Designing a minibinder against a fungal sulfhydryl oxidase

The target was a fungal sulfhydryl oxidase: MNNATIKAEIGRSTWKLLHTMVAQYPEDPKDDERAALEQFITLLSRLYPCGECAEHFQLLLDKYPPQTSSRISASQWACAIHNKVNERLGKDIFNCADIEQKYQCGCEEDSVDNQTTTKH

The starting minibinder was: DSTIKEKVAFYYEIYDVGGIKKASKVRVFFEDILDSARRDGADPELIAQLEQVLADSRDPDYDFARAFRELLA

None of these binders was made or assayed, and all structures and binding outcomes are computed predictions.

Variant 1. The binder with p.Phe10Tyr + p.Phe29Trp scored below the starting design, which remained the incumbent, or best design so far. Phe10, in the binder's first helix, had rested against target Gln67, Gln76 and Trp77, and Phe29, in its second, against Gln76. The variant could not be placed confidently, so neither replacement could be singled out.

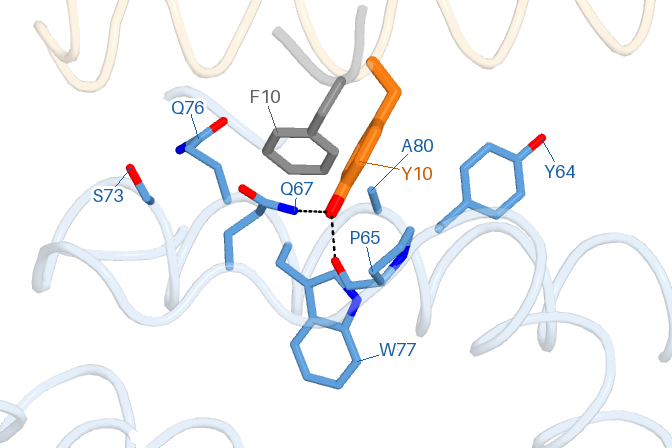
Binder p.Phe10Tyr, with the old side chain in gray, the new one in orange, and target residues including Gln67, Gln76 and Trp77 in blue. Throughout, dashed lines are the polar contacts of just the one model drawn; a bond that most other predictions lack is treated as absent in the text.

Variant 2. With p.Phe10Lys + p.Asp32Tyr, predicted binding was weaker. No reliable pose emerged. Putting a charge in place of the binder's Phe10 ring may have hurt, as may removing the second-helix aspartate that had hydrogen-bonded to target Ser70.

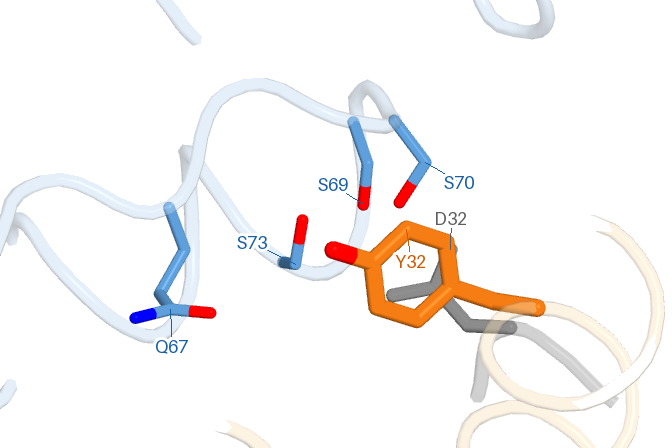
Binder p.Asp32Tyr, overlaid on the earlier pose, with target Ser69 and Ser70.

Variant 3. The second-helix pair p.Ser36Tyr + p.Arg39Pro underperformed in silico. Binder Ser36 had only grazed target Ser69, whereas Arg39 had hydrogen-bonded to that residue's backbone and formed a salt bridge with target Asp28. The new pose was uncertain, but proline can supply neither interaction and tends to disrupt helices.

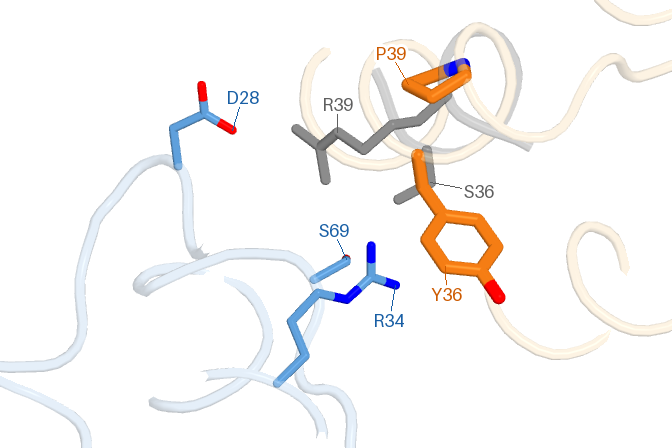
Binder p.Ser36Tyr + p.Arg39Pro, overlaid on the earlier pose, with target Asp28, Arg34 and Ser69.

Variant 4. The combination p.Gly18Tyr + p.Asp35Glu came out far ahead in the prediction and became the incumbent. Neither original residue had held a steady contact. Now Tyr18, in the first helix, lay against target Ala80, Asn83 and Cys96, while Glu35, in the second, formed a salt bridge with target Arg34. The pose also shifted: binder Phe10 gained target Tyr64 and Ala80, binder Lys7 moved its hydrogen bond from target Ser69 to Gln67, and binder Tyr11 stopped packing against target Ser73 and bonding to its backbone. Either replacement, or both, could have driven the gain.

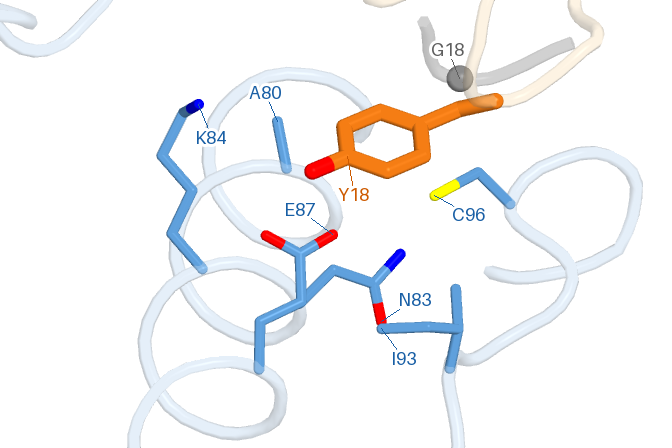
Binder p.Gly18Tyr with target Ala80, Asn83 and Cys96.

Variant 5. Predicted binding was much weaker with p.Tyr18Phe + p.Asp32Met. Phenylalanine kept the ring but lacked the hydroxyl, and methionine removed the carboxylate that now hydrogen-bonded to target Ser69. Without a dependable pose, the two losses could not be weighed separately.

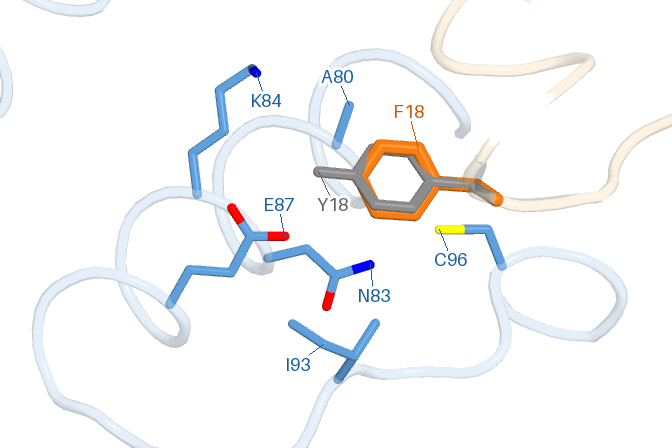
Binder p.Tyr18Phe, overlaid on the earlier pose, with target Asn83, Glu87 and Cys96.

Variant 6. On its own, p.Tyr11Phe scored far below the incumbent. This first-helix tyrosine had hydrogen-bonded to target Ser73 in the shifted pose, and the variant found no convincing placement. Since only a hydroxyl was removed, that bond probably mattered.

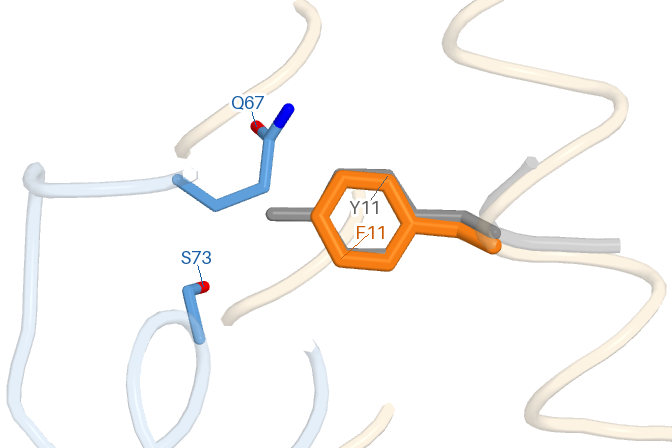
Binder p.Tyr11Phe with target Gln67 and Ser73.

Variant 7. The loop replacement p.Lys22Leu underperformed badly in silico. Binder Lys22 had no consistent partner on the target, and the new pose was unresolved, so the contacts did not explain the drop.

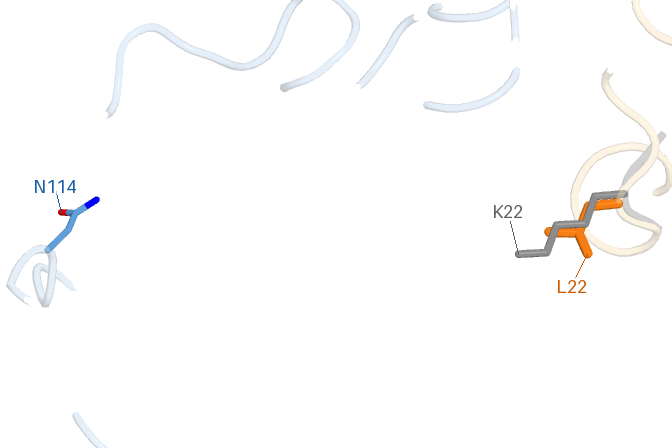
Binder p.Lys22Leu with target Asn114.

Variant 8. A binder carrying p.Ile14Thr + p.Lys22Arg was predicted to bind much more weakly. Ile14, in its first helix, had nestled against target Gln76 and Ala80, where the smaller, polar threonine might fit less well. The variant's placement was unreliable, however, and the loop replacement could also have contributed.

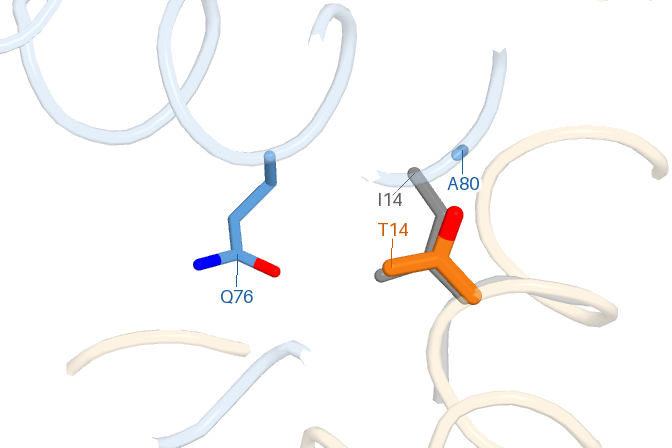
Binder p.Ile14Thr with target Gln76 and Ala80.

Variant 9. The single replacement p.Glu35Leu came out far behind in the prediction. Leucine has no charge with which to keep the salt bridge to target Arg34, and no clear pose remained. This suggested that the acidic side chain helped anchor the binder.

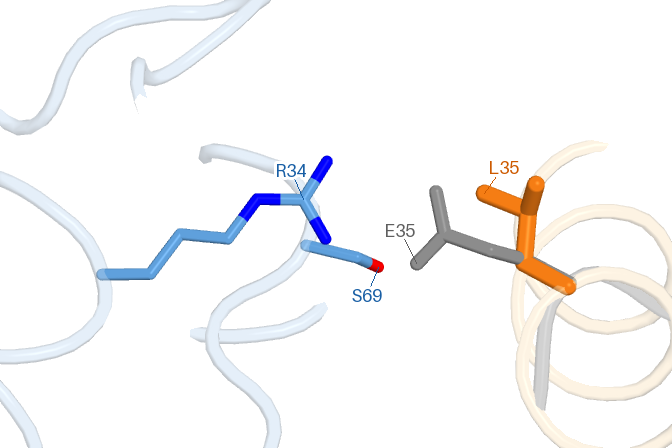
Binder p.Glu35Leu, overlaid on the earlier pose, with target Arg34 and Ser69.

Variant 10. With p.Tyr18Gln, predicted binding was about the same, and the incumbent kept its tyrosine. Glutamine traded the ring's packing against target Ala80, Asn83 and Cys96 for a hydrogen bond to Asn83. A polar contact could apparently stand in for aromatic bulk here.

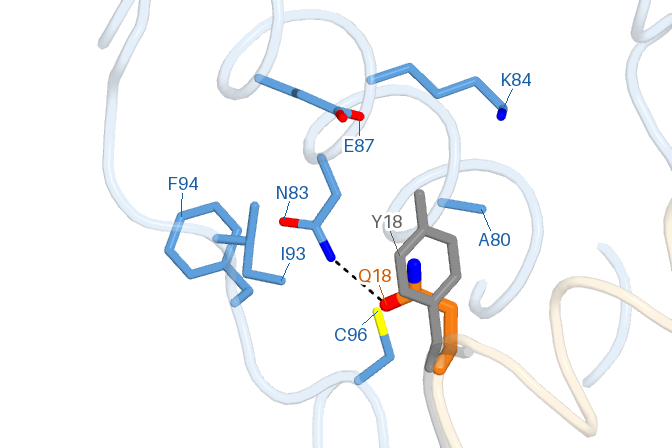
Binder p.Tyr18Gln with target Ala80, Asn83 and Cys96.

Variant 11. Near the binder's amino terminus, p.Ser2Met outperformed the incumbent by a wide margin in silico and was carried forward. Serine had made no lasting contact, whereas methionine reached target Tyr64, Pro65 and Gln67. Its long, flexible, nonpolar side chain plausibly suited the tyrosine and proline rings. Elsewhere, binder Tyr18 gained a hydrogen bond to target Glu87, and binder Ile20 lost touch with target Cys96.

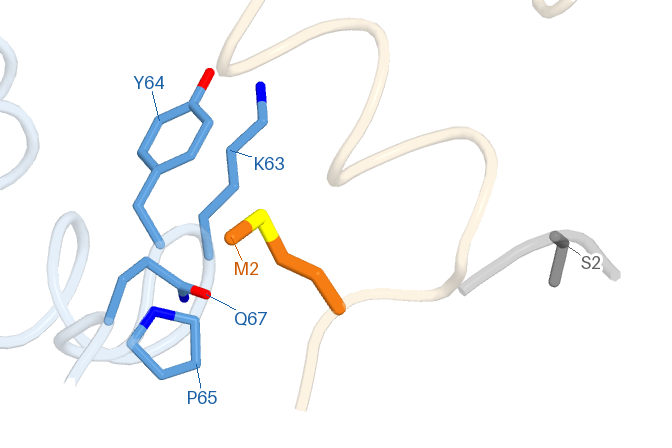
Binder p.Ser2Met, with the old binder overlaid on the new pose, beside target Tyr64, Pro65 and Gln67.

Variant 12. The pair p.Gly19Gln + p.Lys25Tyr scored about level with the incumbent and was not kept. In the binder's loop, Gly19 had brushed target Asn95 and Ala97, while glutamine found no steady partner. In the second helix, Tyr25 retained lysine's contact with target Ile72, added Gln76, and exchanged the salt bridge to Glu100 for a hydrogen bond. Binder Ile20 regained target Cys96 as Tyr18 lost it, and binder Arg39 approached the like-charged target Arg34. Gains and losses may have cancelled.

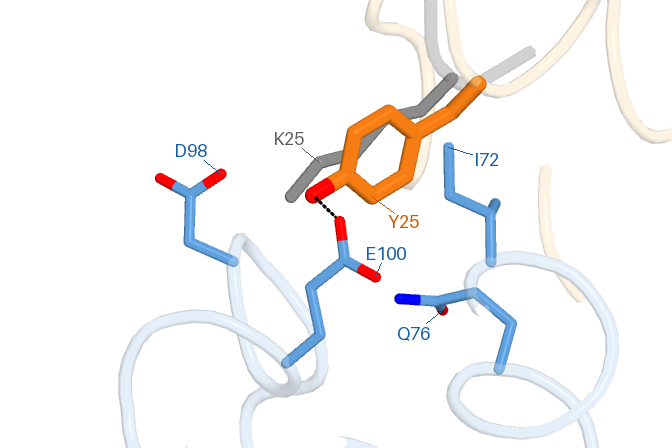
Binder p.Lys25Tyr with target Ile72, Gln76 and Glu100.

Variant 13. The prediction put p.Val28Tyr + p.Asp32His far behind. In the binder's second helix, Val28 had sat against target Ile72, and Asp32 had bonded to target Ser69. Two bulkier residues may have crowded this face, though the pose was too uncertain to show it.

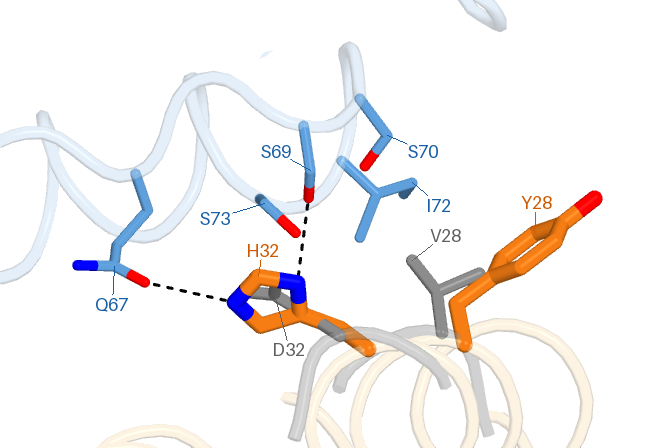
Binder p.Val28Tyr + p.Asp32His with target Ser69 and Ile72.

Variant 14. With p.Asp32Ser + p.Glu35His, the binder scored far below the incumbent. Its Ser32 lost the hydrogen bond to target Ser69 and merely skimmed Gln67, while its His35 lost the salt bridge to target Arg34. Binder Tyr11 also moved from target Ser73 to Gln67. Removing both acids probably cost more than the rearranged contacts returned.

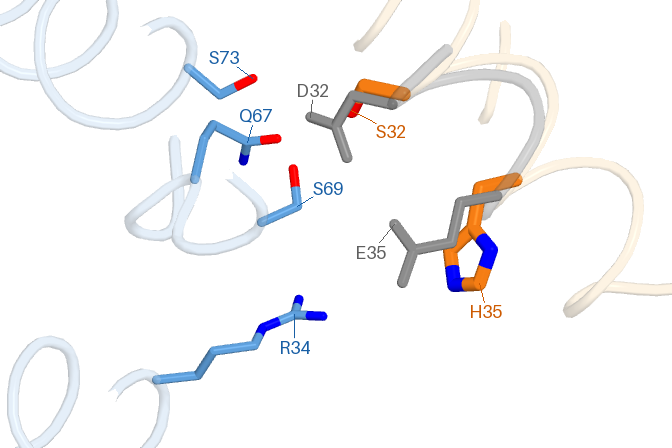
Binder p.Asp32Ser + p.Glu35His with target Arg34, Gln67 and Ser69.

Variant 15. Predicted binding was far weaker for p.Asp1Glu + p.Tyr11Gln. Either acid at the binder's tip only grazed target Pro65, but Gln11 hydrogen-bonded to target Gln76 instead of Ser73. Binder Met2 and Lys7 lost their contacts with target Gln67, and binder Phe29 its packing against target Gln76. Position 11 was the likelier cause, given variant 6.

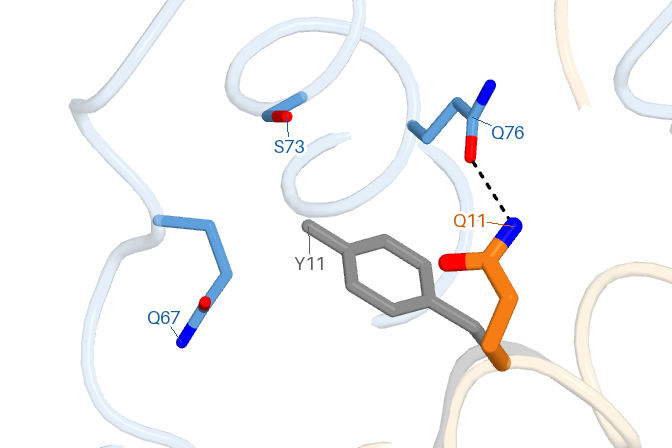
Binder p.Tyr11Gln with target Gln67, Ser73 and Gln76.

Variant 16. Together, p.Tyr18Asn + p.Ile20Tyr underperformed in silico. Binder Tyr18 had covered target Ala80, Asn83, Ile93 and Cys96, with hydrogen bonds to Glu87 and the Cys96 backbone. The shorter asparagine kept only the packing against Cys96. In the loop, Tyr20 retained target Gln76 and added Ala97, seemingly too little to compensate.

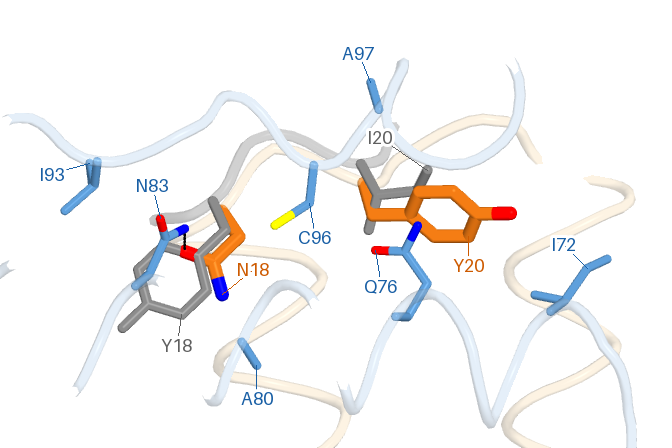
Binder p.Tyr18Asn + p.Ile20Tyr with target Gln76, Asn83, Cys96 and Ala97.

Variant 17. The binder with p.Ile20Val + p.Lys25Tyr was predicted to bind more tightly and became the incumbent. Its smaller Val20 touched target Cys96 as well as Gln76. Its Tyr25 stayed against target Ile72 and replaced the salt bridge to Glu100 with packing and a hydrogen bond. Tyr25 had brought no net gain in variant 12, so the accompanying loop replacement may have mattered, but neither was tried alone.

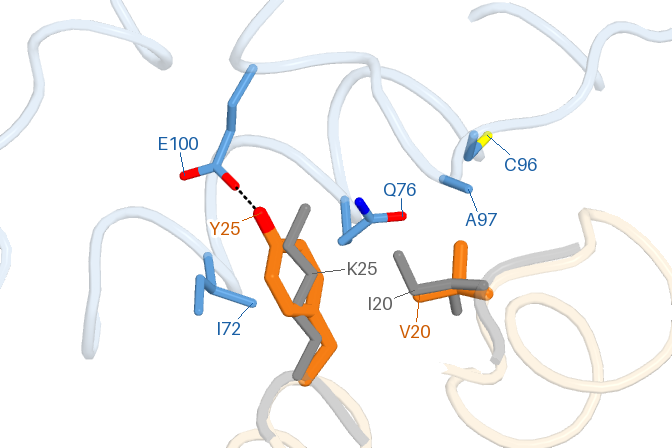
Binder p.Ile20Val + p.Lys25Tyr with target Ile72, Gln76, Cys96 and Glu100.

Variant 18. The pair p.Asp1Asn + p.Arg58Glu left predicted binding essentially unchanged, and the incumbent stood. Binder residue 1 still only brushed target Pro65, and residue 58, in the third helix, had no regular target contact with either charge.

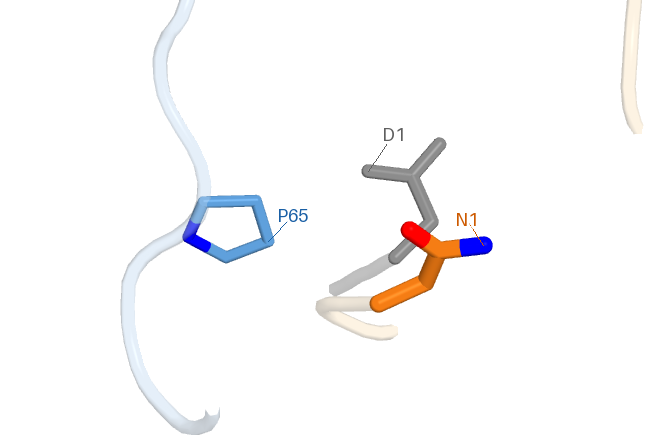
Binder p.Asp1Asn with target Pro65.

Variant 19. With p.Val8Thr + p.Glu45Ala, the prediction was roughly a tie, and neither replacement was kept. These positions, in the first and third helices, held no steady target contact before or after. Binder Tyr25 lost its packing against target Glu100 at no evident cost.

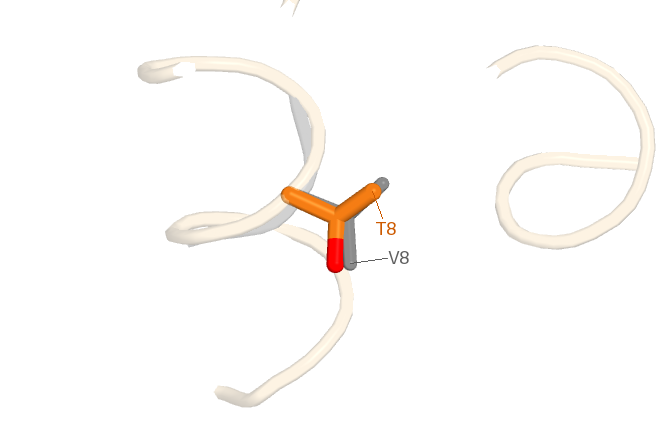
Binder p.Val8Thr, with no target residue near enough to draw.

The best design overall was variant 17, which carried p.Ser2Met + p.Gly18Tyr + p.Ile20Val + p.Lys25Tyr + p.Asp35Glu. It had a confidently modelled interface and was predicted to bind far more tightly than the start.

Its sequence was: DMTIKEKVAFYYEIYDVYGVKKASYVRVFFEDILESARRDGADPELIAQLEQVLADSRDPDYDFARAFRELLA

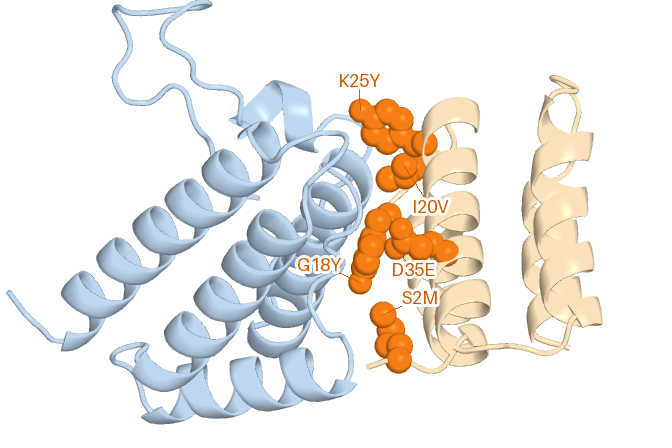
The whole final complex, with the target in pale blue, the binder in pale orange, and side chains that differ from the start as orange spheres.

The predictions favored a binder that spread its packing across two helices and the adjoining loops. The clearest single gain came from a long nonpolar side chain at binder position 2, against target Tyr64, Pro65 and Gln67. At position 18, tyrosine and glutamine, both able to reach target Asn83, served about equally well. Binder Val20 and Tyr25 were favored as a pair, covering target Ile72, Gln76, Cys96 and Glu100. The binder's aromatic Phe10 and Phe29 and branched Ile14 and Val28 supplied further packing over target Tyr64, Ile72, Gln76, Trp77 and Ala80.

Among polar contacts, the predictions favored a tyrosine hydroxyl at binder position 11 for target Ser73, and an acid at 35 for target Arg34. Aspartate at 32, bonded to target Ser69, also seemed preferred, though it was never replaced alone. The final model included a hydrogen bond from binder Lys7 to target Gln67 and a salt bridge from binder Glu13 to target Lys84, but neither position was varied.

The changes to avoid, on these predictions, were removing the hydroxyl at binder position 11, removing the charge at 35, and putting leucine at 22, even though Lys22 had no steady target contact. Paired replacements argued less firmly against more polar residues at 10 and 14, extra bulk at 28 and 29, and proline at 39.